# A nanobody against a Streptomyces STAS domain

The starting design was a nanobody modelled against a largely helical face of a STAS domain-containing protein from Streptomyces. All structures were computed, and every effect came from comparing predicted interfaces, with nothing measured.

Target sequence: MAIRSTPSESPALLLLALDGELDVLNVGKLSDTVVDALEAGRRHLLVDLTGVTWCDVGSLYTLLGMRHAAIHAGGSLSLTAASDCVHEALDRVRLRGLLPFVERRGRPGDAR

Starting nanobody: EVQLVESGGGLVQAGGSLRLSCVASGILFDDAFLAWYRQPPGNERDWVATIYRTRTFYADSVKGRFTVSRDNAKNTLYLQMNSLEPEDTATYYCWDSFYGIWGQGTLVTVSS

Modelled complex:
Amino acid sequence: MAIRSTPSESPALLLLALDGELDVLNVGKLSDTVVDALEAGRRHLLVDLTGVTWCDVGSLYTLLGMRHAAIHAGGSLSLTAASDCVHEALDRVRLRGLLPFVERRGRPGDAR
Amino acid sequence: EVQLVESGGGLVQAGGSLRLSCVASGILFDDAFLAWYRQPPGNERDWVATIYRTRTFYADSVKGRFTVSRDNAKNTLYLQMNSLEPEDTATYYCWDSFYGIWGQGTLVTVSS
Repeated sequence: MAIRSTPSESPALLLLALDGELDVLNVGKLSDTVVDALEAGRRHLLVDLTGVTWCDVGSLYTLLGMRHAAIHAGGSLSLTAASDCVHEALDRVRLRGLLPFVERRGRPGDAR
Repeated sequence: EVQLVESGGGLVQAGGSLRLSCVASGILFDDAFLAWYRQPPGNERDWVATIYRTRTFYADSVKGRFTVSRDNAKNTLYLQMNSLEPEDTATYYCWDSFYGIWGQGTLVTVSS
């Protein structure tokens, strides 16, 4: 799993895009990135999961933990888009209402 | 099925200390967000503290008084509560992001 980070024009906003498998063996890399960003003063994180080719339920619950950490720091964590496998997993474990989706800001072509 | 069991609650005088334990029946993964929440009588569940690996986060109301820690060899999450105040009276719950589960709670009563 690879993570690409893109700072926005807003200094408090960070976009994170994932590629590859998301599982209990690699989710810590994302968690580290999120916690580092929050400690550095980023407060609003957007996570793009369109490149995720496979995910397990533990990694999705851990993403909810990251969202709680962001909220408790006074910020937010939201999904911009996700692959079919992530959507299926969110539905299977009933996390869709707890991990909200928003459209990516000002980025053409990010329709899913 | 993994379960979380809190213990260590009880009645304590204001200014006193308590140490809560949360024992998991399975492995506490390093990449999990582990947290304590509390529910005061007649109120909503409030976040208290989170530990992710070695990084700790606290609600403003408990900073400097409470310390969260973990012992992975014992699959145990701890909350050391010092300088207790009557406002700390609540049922304390642990939460594990990896399994997406809550414990049953342990009651802490702080008398003045």

Residues are numbered sequentially along each chain, without an antibody numbering scheme. In CDR1, Phe33 lay across the target's Ser31, Val35, Thr62, Gly65 and Met66. From CDR2, Tyr52, Arg53 and Arg55 faced the target's acidic Asp32, Asp36 and Glu39. Trp95 in CDR3 covered the target's Leu64, Gly65 and His68, while framework residues Tyr37 and Trp47 met its His72. Each variant was compared with the working design, the best up to that point.

## The edge near the target's Val24

Variant 1 made F98Y in CDR3, where the phenylalanine rested against the target's Val24. The predicted effect was neutral, and the mutation was not kept. Tyrosine held the same contact, and its hydroxyl apparently added little.

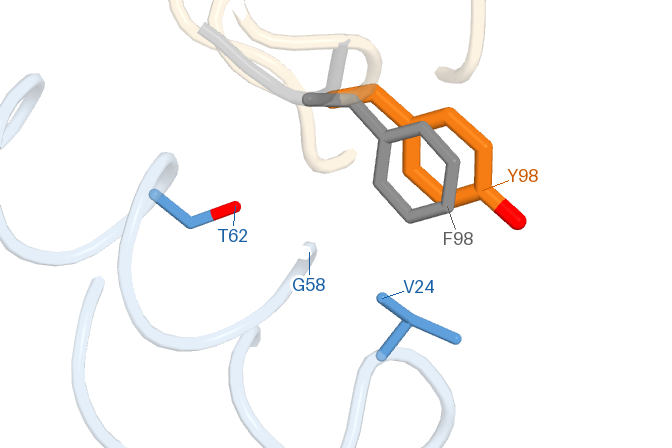
F98Y near the target's Val24, Gly58 and Thr62, with the old side chain gray, the new one orange and target residues blue. Dashes in these pictures mark polar contacts in a single prediction; a bond that most other predictions lack is treated as absent in the text.

Variant 2 paired F98Y with D31N in CDR1, where the aspartate lay against the target's Gly28. The predicted effect was positive, and this became the working design. Both earlier contacts remained, and Asn31 added a hydrogen bond to the target's Val24 backbone. Since F98Y alone was neutral, D31N probably supplied the gain: an amide can donate a hydrogen bond where a carboxylate cannot.

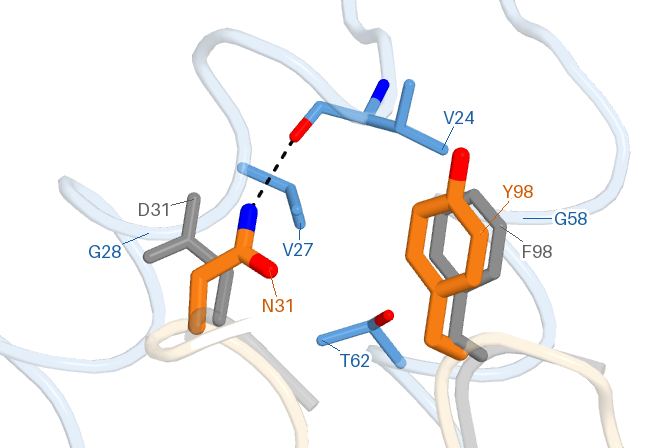
D31N and F98Y near the target's Val24, Val27 and Gly28.

## CDR1, CDR2 and the acidic helix

Variant 3 combined F33N, Y52H and R55L. Phe33 had spanned two target helices, Tyr52 had hydrogen-bonded to the target's Gly28 and Asp32, and Arg55 had formed a salt bridge with its Asp36. The predicted effect was strongly negative. No reliable binding arrangement emerged, and the loss could not be assigned to one mutation.

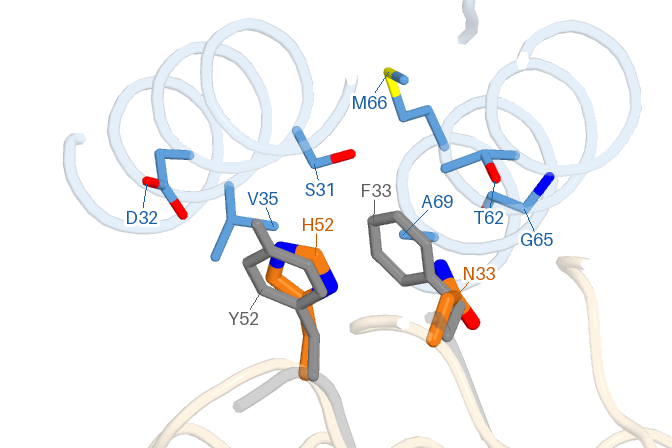
F33N and Y52H, laid onto the earlier design's pose, near the target's Ser31, Asp32, Val35 and Met66.

Variant 4 brought together Y52G, R55S and Y98L, replacing two side chains that met the target's Val35 and the acids around it, plus the ring on its Val24. The result was a large negative predicted effect, with the nanobody's placement uncertain. Removing so much contact surface along with a charge was a plausible cause.

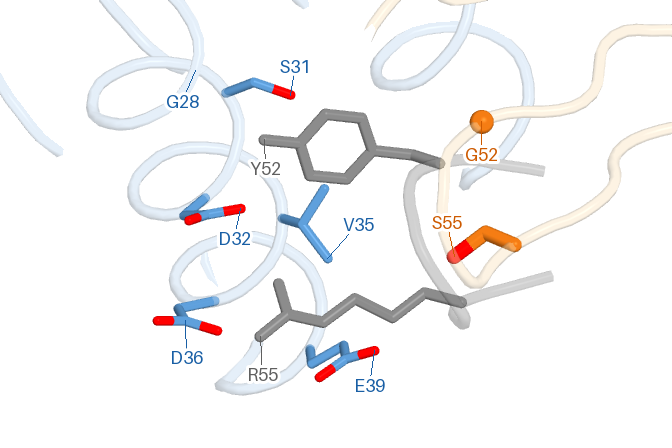
R55S and Y52G near the target's Asp32, Val35, Asp36 and Glu39.

Variant 5 made A32S at a CDR1 position with no consistent target contact. The predicted effect was negligible, so alanine stayed. Serine did not engage the target either.

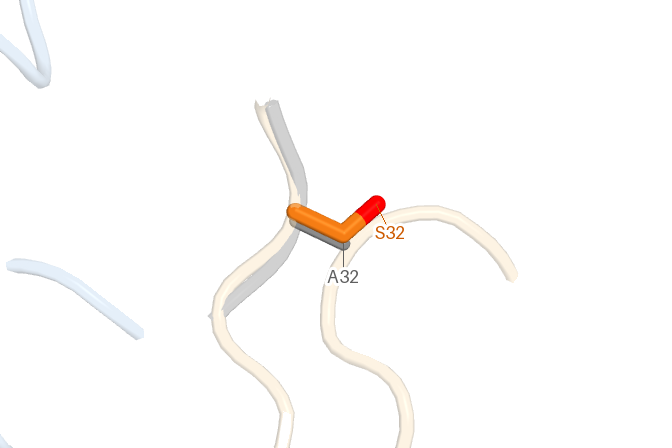
A32S, with no target residue close enough to draw.

Variant 6 made R53F in CDR2, where arginine formed a salt bridge with the target's Asp32. Here the predicted effect was negative. Phenylalanine only grazed that aspartate, and an uncharged ring presumably could not replace the charge pairing.

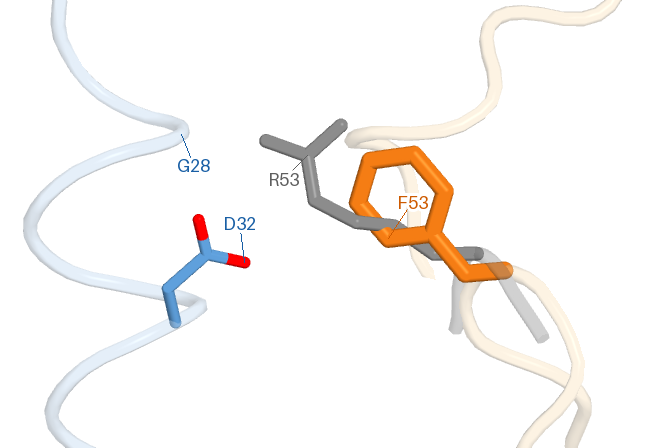
R53F near the target's Gly28 and Asp32.

Variant 7 made R55K. The arginine had lain along the target's Val35 and Glu39 and paired with its Asp36. The predicted effect was neutral, and arginine stayed. Lysine kept the packing and formed salt bridges with both acids, suggesting that either long, positive side chain suited the site.

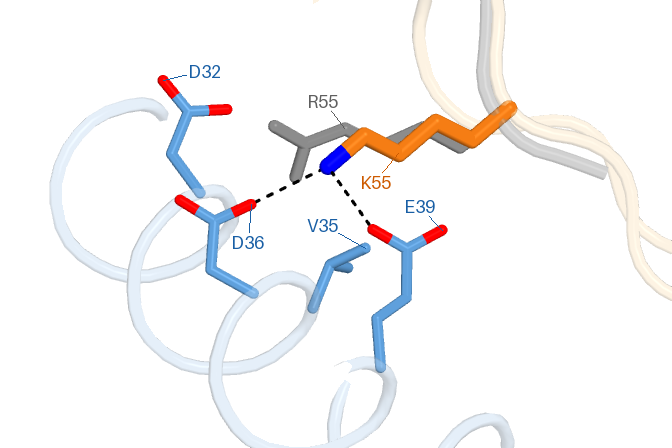
R55K near the target's Val35, Asp36 and Glu39.

Variant 8 made F33T, replacing the ring that touched the target's Ser31, Val35, Thr62, Gly65, Met66 and Ala69. This had a strongly negative predicted effect, and the complex could not be modelled with confidence. Threonine was probably too small to fill the space between the helices.

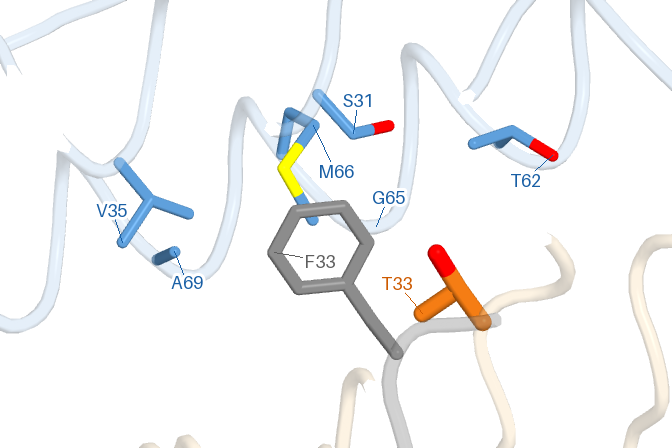
F33T near the target's Val35, Thr62, Gly65 and Met66.

## CDR2, CDR3 and the helix around the target's Tyr61

Variant 9 combined F57L in CDR2 with S97K and Y98L in CDR3. Phe57 had brushed the target's Val35 and Glu39, Ser97 had sat near its Gly58, Tyr61, Thr62 and Gly65, and Tyr98 had touched its Val24. The predicted effect was strongly negative, leaving no dependable pose. Lysine may have crowded the helix, although no mutation was tested alone.

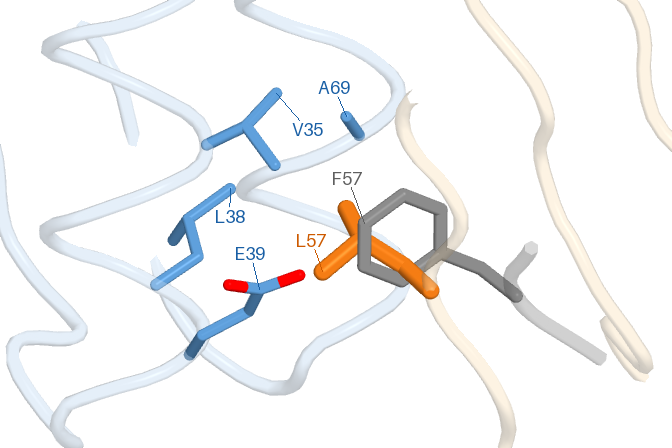
F57L near the target's Val35, Leu38, Glu39 and Ala69.

Variant 10 carried Y52L, Y99R and G100L. Tyr52 had covered the target's Ser31, Asp32 and Val35, while Tyr99 and Gly100 had only skimmed its Tyr61. A large negative predicted effect followed, and the docking became uncertain. Either the lost ring or a disturbed CDR3 could have been responsible.

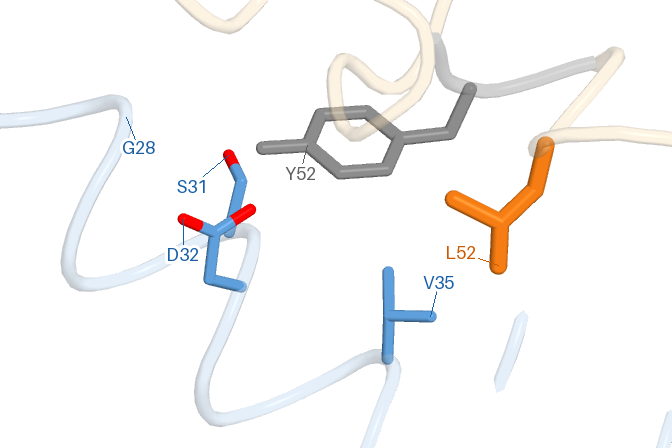
Y52L near the target's Gly28, Ser31, Asp32 and Val35.

Variant 11 made Y52F, removing the hydroxyl from a residue that hydrogen-bonded to the target's Gly28 and Asp32. The predicted effect was neutral, and tyrosine stayed. Phenylalanine lost those bonds but still lay against the target's Ser31, Asp32 and Val35, so the ring appeared to matter more than the hydroxyl.

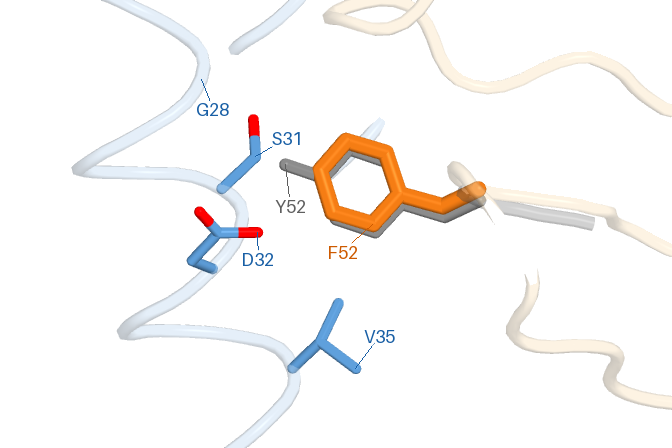
Y52F near the target's Gly28, Ser31, Asp32 and Val35.

Variant 12 made G100R in CDR3, where glycine scarcely reached the target's Tyr61. The predicted effect was positive, and the mutation entered the working design. Arginine lay against the target's Val57, Gly58 and Tyr61. Elsewhere, the nanobody's Trp47 moved from the target's His72 to hydrogen-bond with His68, which Tyr37 also leaned on, while Phe33 and Tyr52 lost contacts with the target's Ala69 and Gly28, respectively. The gain could have reflected either the added surface or this reseating.

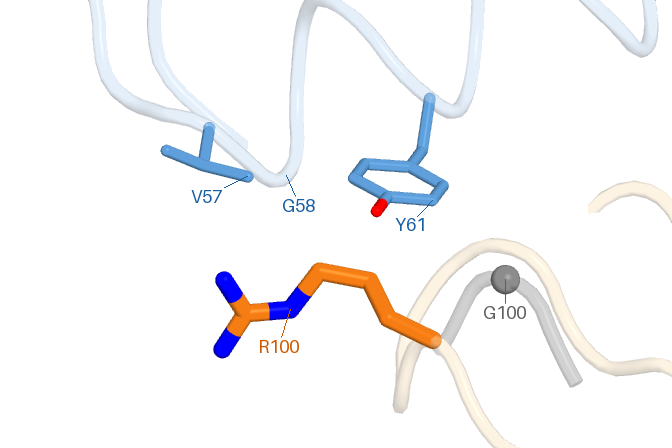
G100R near the target's Val57, Gly58 and Tyr61.

## The central groove and the target's histidines

Variant 13 made F33I, where the ring now touched the target's Ser31, Thr62, Gly65 and Met66. The predicted effect was strongly negative, with no trustworthy pose. Hydrophobicity alone was evidently insufficient; a branched side chain probably could not reproduce the ring's flat shape and reach.

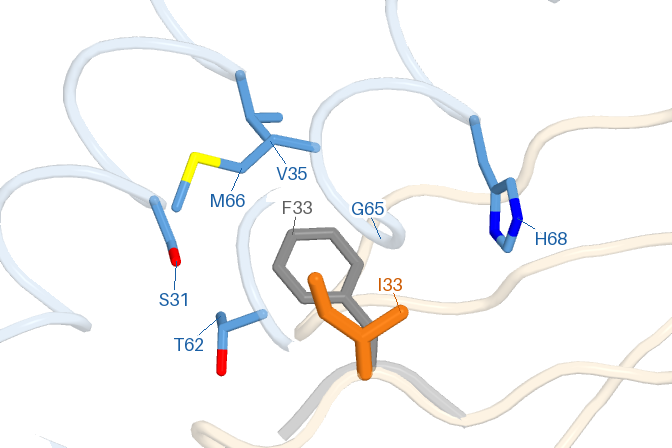
F33I, laid onto the earlier design's pose, near the target's Ser31, Thr62, Gly65 and Met66.

Variant 14 paired F33M at the same site with Y58L in CDR2, where the tyrosine's backbone hydrogen-bonded to the target's His72. Together they had a large negative predicted effect. Leu58 kept that bond, but Met33 no longer reached the target's Ser31. The nanobody's framework also lost contacts with the target's His68 and Ile71, despite new hydrogen bonds elsewhere. Earlier results made F33M the likelier cause, without isolating it.

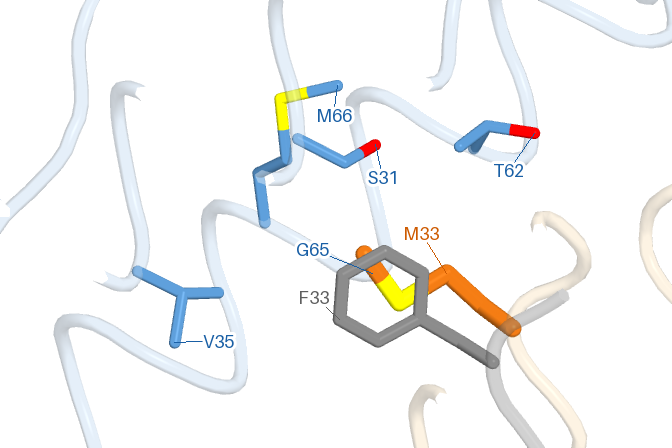
F33M near the target's Ser31, Thr62, Gly65 and Met66.

Variant 15 combined Y52H, Y98F and R100G. The old side chains had touched, respectively, the target's Ser31, Asp32 and Val35, its Val24, and its Val57, Gly58 and Tyr61. The predicted effect was strongly negative. His52 hydrogen-bonded to the target's Ser31 instead of Asp32, Phe98 kept its contact, and Gly100 made little. The nanobody's Trp47 also slipped from the target's His68 and Ile71 to His72. The smaller, more polar ring at position 52 was one possible cause among these changes.

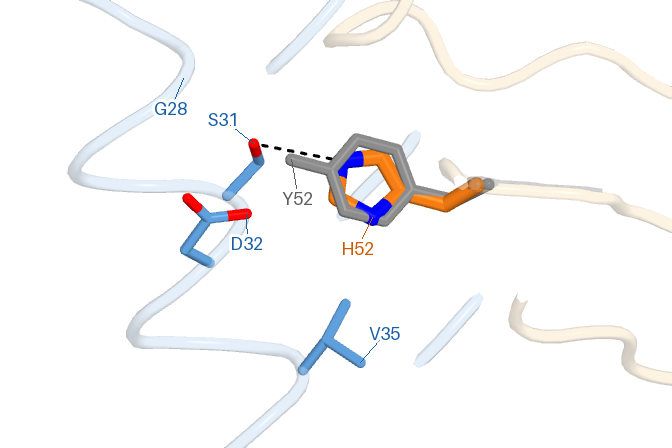
Y52H near the target's Gly28, Ser31, Asp32 and Val35.

## The loop margins and the acidic rim

Variant 16 paired A32S with Y99N, at positions that had no persistent target contact. Its predicted effect was negative. Neither new side chain engaged the target, yet the nanobody's Trp47 again left the target's His68 and Ile71 for His72. A32S had been neutral earlier, so Y99N may have altered the shape of CDR3, but direct contacts offered no explanation.

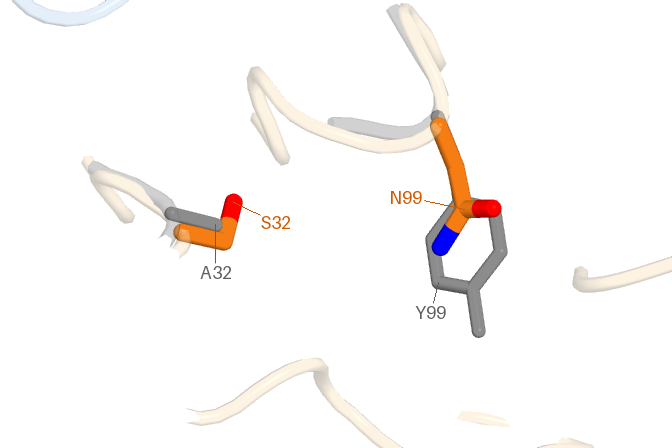
Y99N and A32S, with the old binder laid onto the new pose and no target residue close enough to draw.

Variant 17 combined F29K, A32S and R100G. Phe29 and Ala32 in CDR1 had no regular target contact, whereas Arg100 lay against the target's Val57, Gly58 and Tyr61. The predicted effect was positive, and all three changes were carried forward. Lys29 and Ser32 stayed clear of the target, and Gly100 only brushed it. The nanobody's Trp95 gained contact with the target's Gly65, and Ser97 with its Thr62. The loops may have settled more favorably, but no single mutation could be credited.

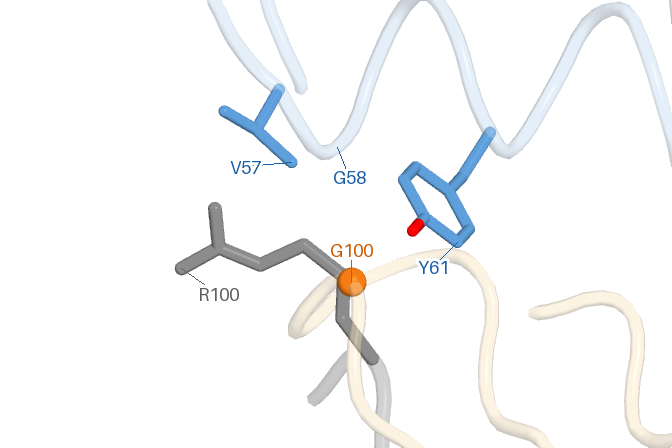
R100G near the target's Val57, Gly58 and Tyr61.

Variant 18 made N31S, where asparagine by now only lightly touched the target's Val24 and Gly28. The predicted effect proved strongly negative. Serine made faint contacts with the target's Val24, Val27, Ser31 and Thr62, and the nanobody's Trp47 shifted from the target's His68 and Ile71 to His72. The local contacts did not explain so large a loss; asparagine may have helped position CDR1.

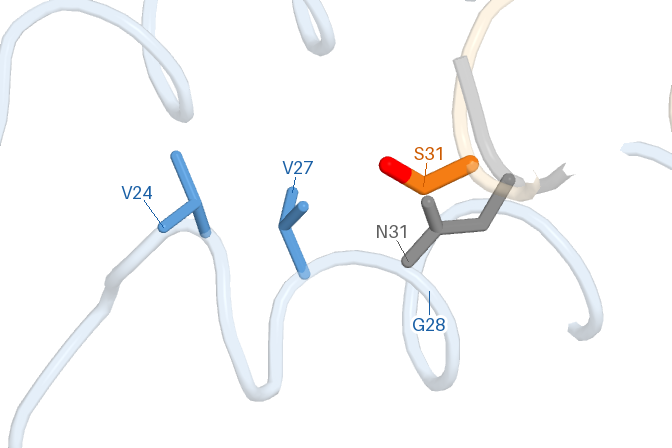
N31S near the target's Val24, Val27 and Gly28.

Variant 19 made R55W, replacing an arginine that lay along the target's Val35 and formed salt bridges with its Asp36 and Glu39. This produced a large negative predicted effect. Tryptophan sat against the target's Ala69 and His72 instead, and the nanobody's Trp102 met the target's Tyr61. These new contacts apparently could not compensate for the lost charge pairing.

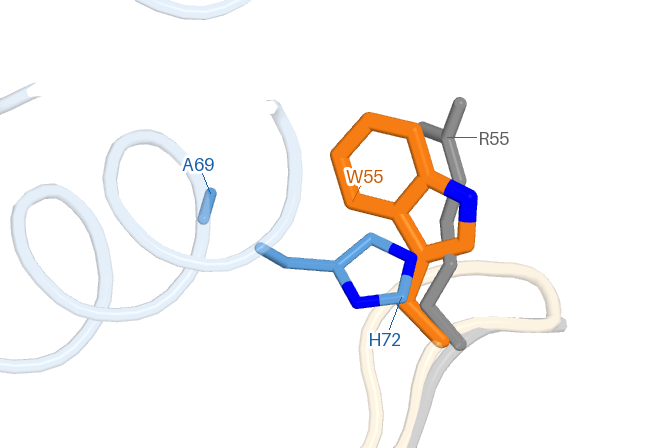
R55W near the target's Ala69 and His72, with the old binder laid onto the new pose.

## The whole interface

Variant 17 was the best design overall, differing from the start by F29K, D31N, A32S and F98Y. Its predicted interface was confidently modelled and far better than the starting one.

Final nanobody: EVQLVESGGGLVQAGGSLRLSCVASGILKDNSFLAWYRQPPGNERDWVATIYRTRTFYADSVKGRFTVSRDNAKNTLYLQMNSLEPEDTATYYCWDSYYGIWGQGTLVTVSS

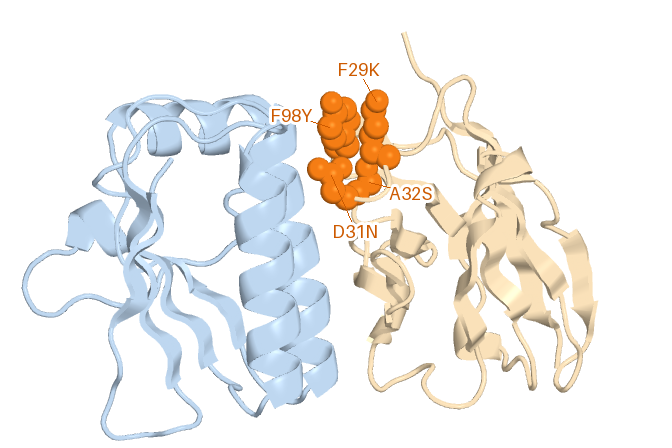
The final complex, with the target pale blue, the binder pale orange and side chains that differ from the start as orange spheres.

The predictions favored a binder with aromatic packing between the target's helices and positive charge along its acidic rim. Position 33 called for phenylalanine over the target's Thr62, Gly65 and Met66, and position 52 accepted tyrosine or phenylalanine against its Ser31 and Val35. Arginine suited position 53, opposite the target's Asp32, and arginine or lysine suited position 55, opposite its Asp36 and Glu39.

At the margins, the predictions preferred asparagine to aspartate or serine at binder position 31, and accepted either phenylalanine or tyrosine at 98. Position 100 depended on context, since the best design did without the arginine that had helped earlier. That design also placed Tyr37, Trp47, Thr50 and Trp95 against the target's His68, and Phe57, Tyr58 and Lys63 against its His72, though none of these was mutated alone.

The predictions argued against small or aliphatic replacements for the binder's Phe33, uncharged rings at 53 or 55, and treating a residue as dispensable merely because it made little direct contact.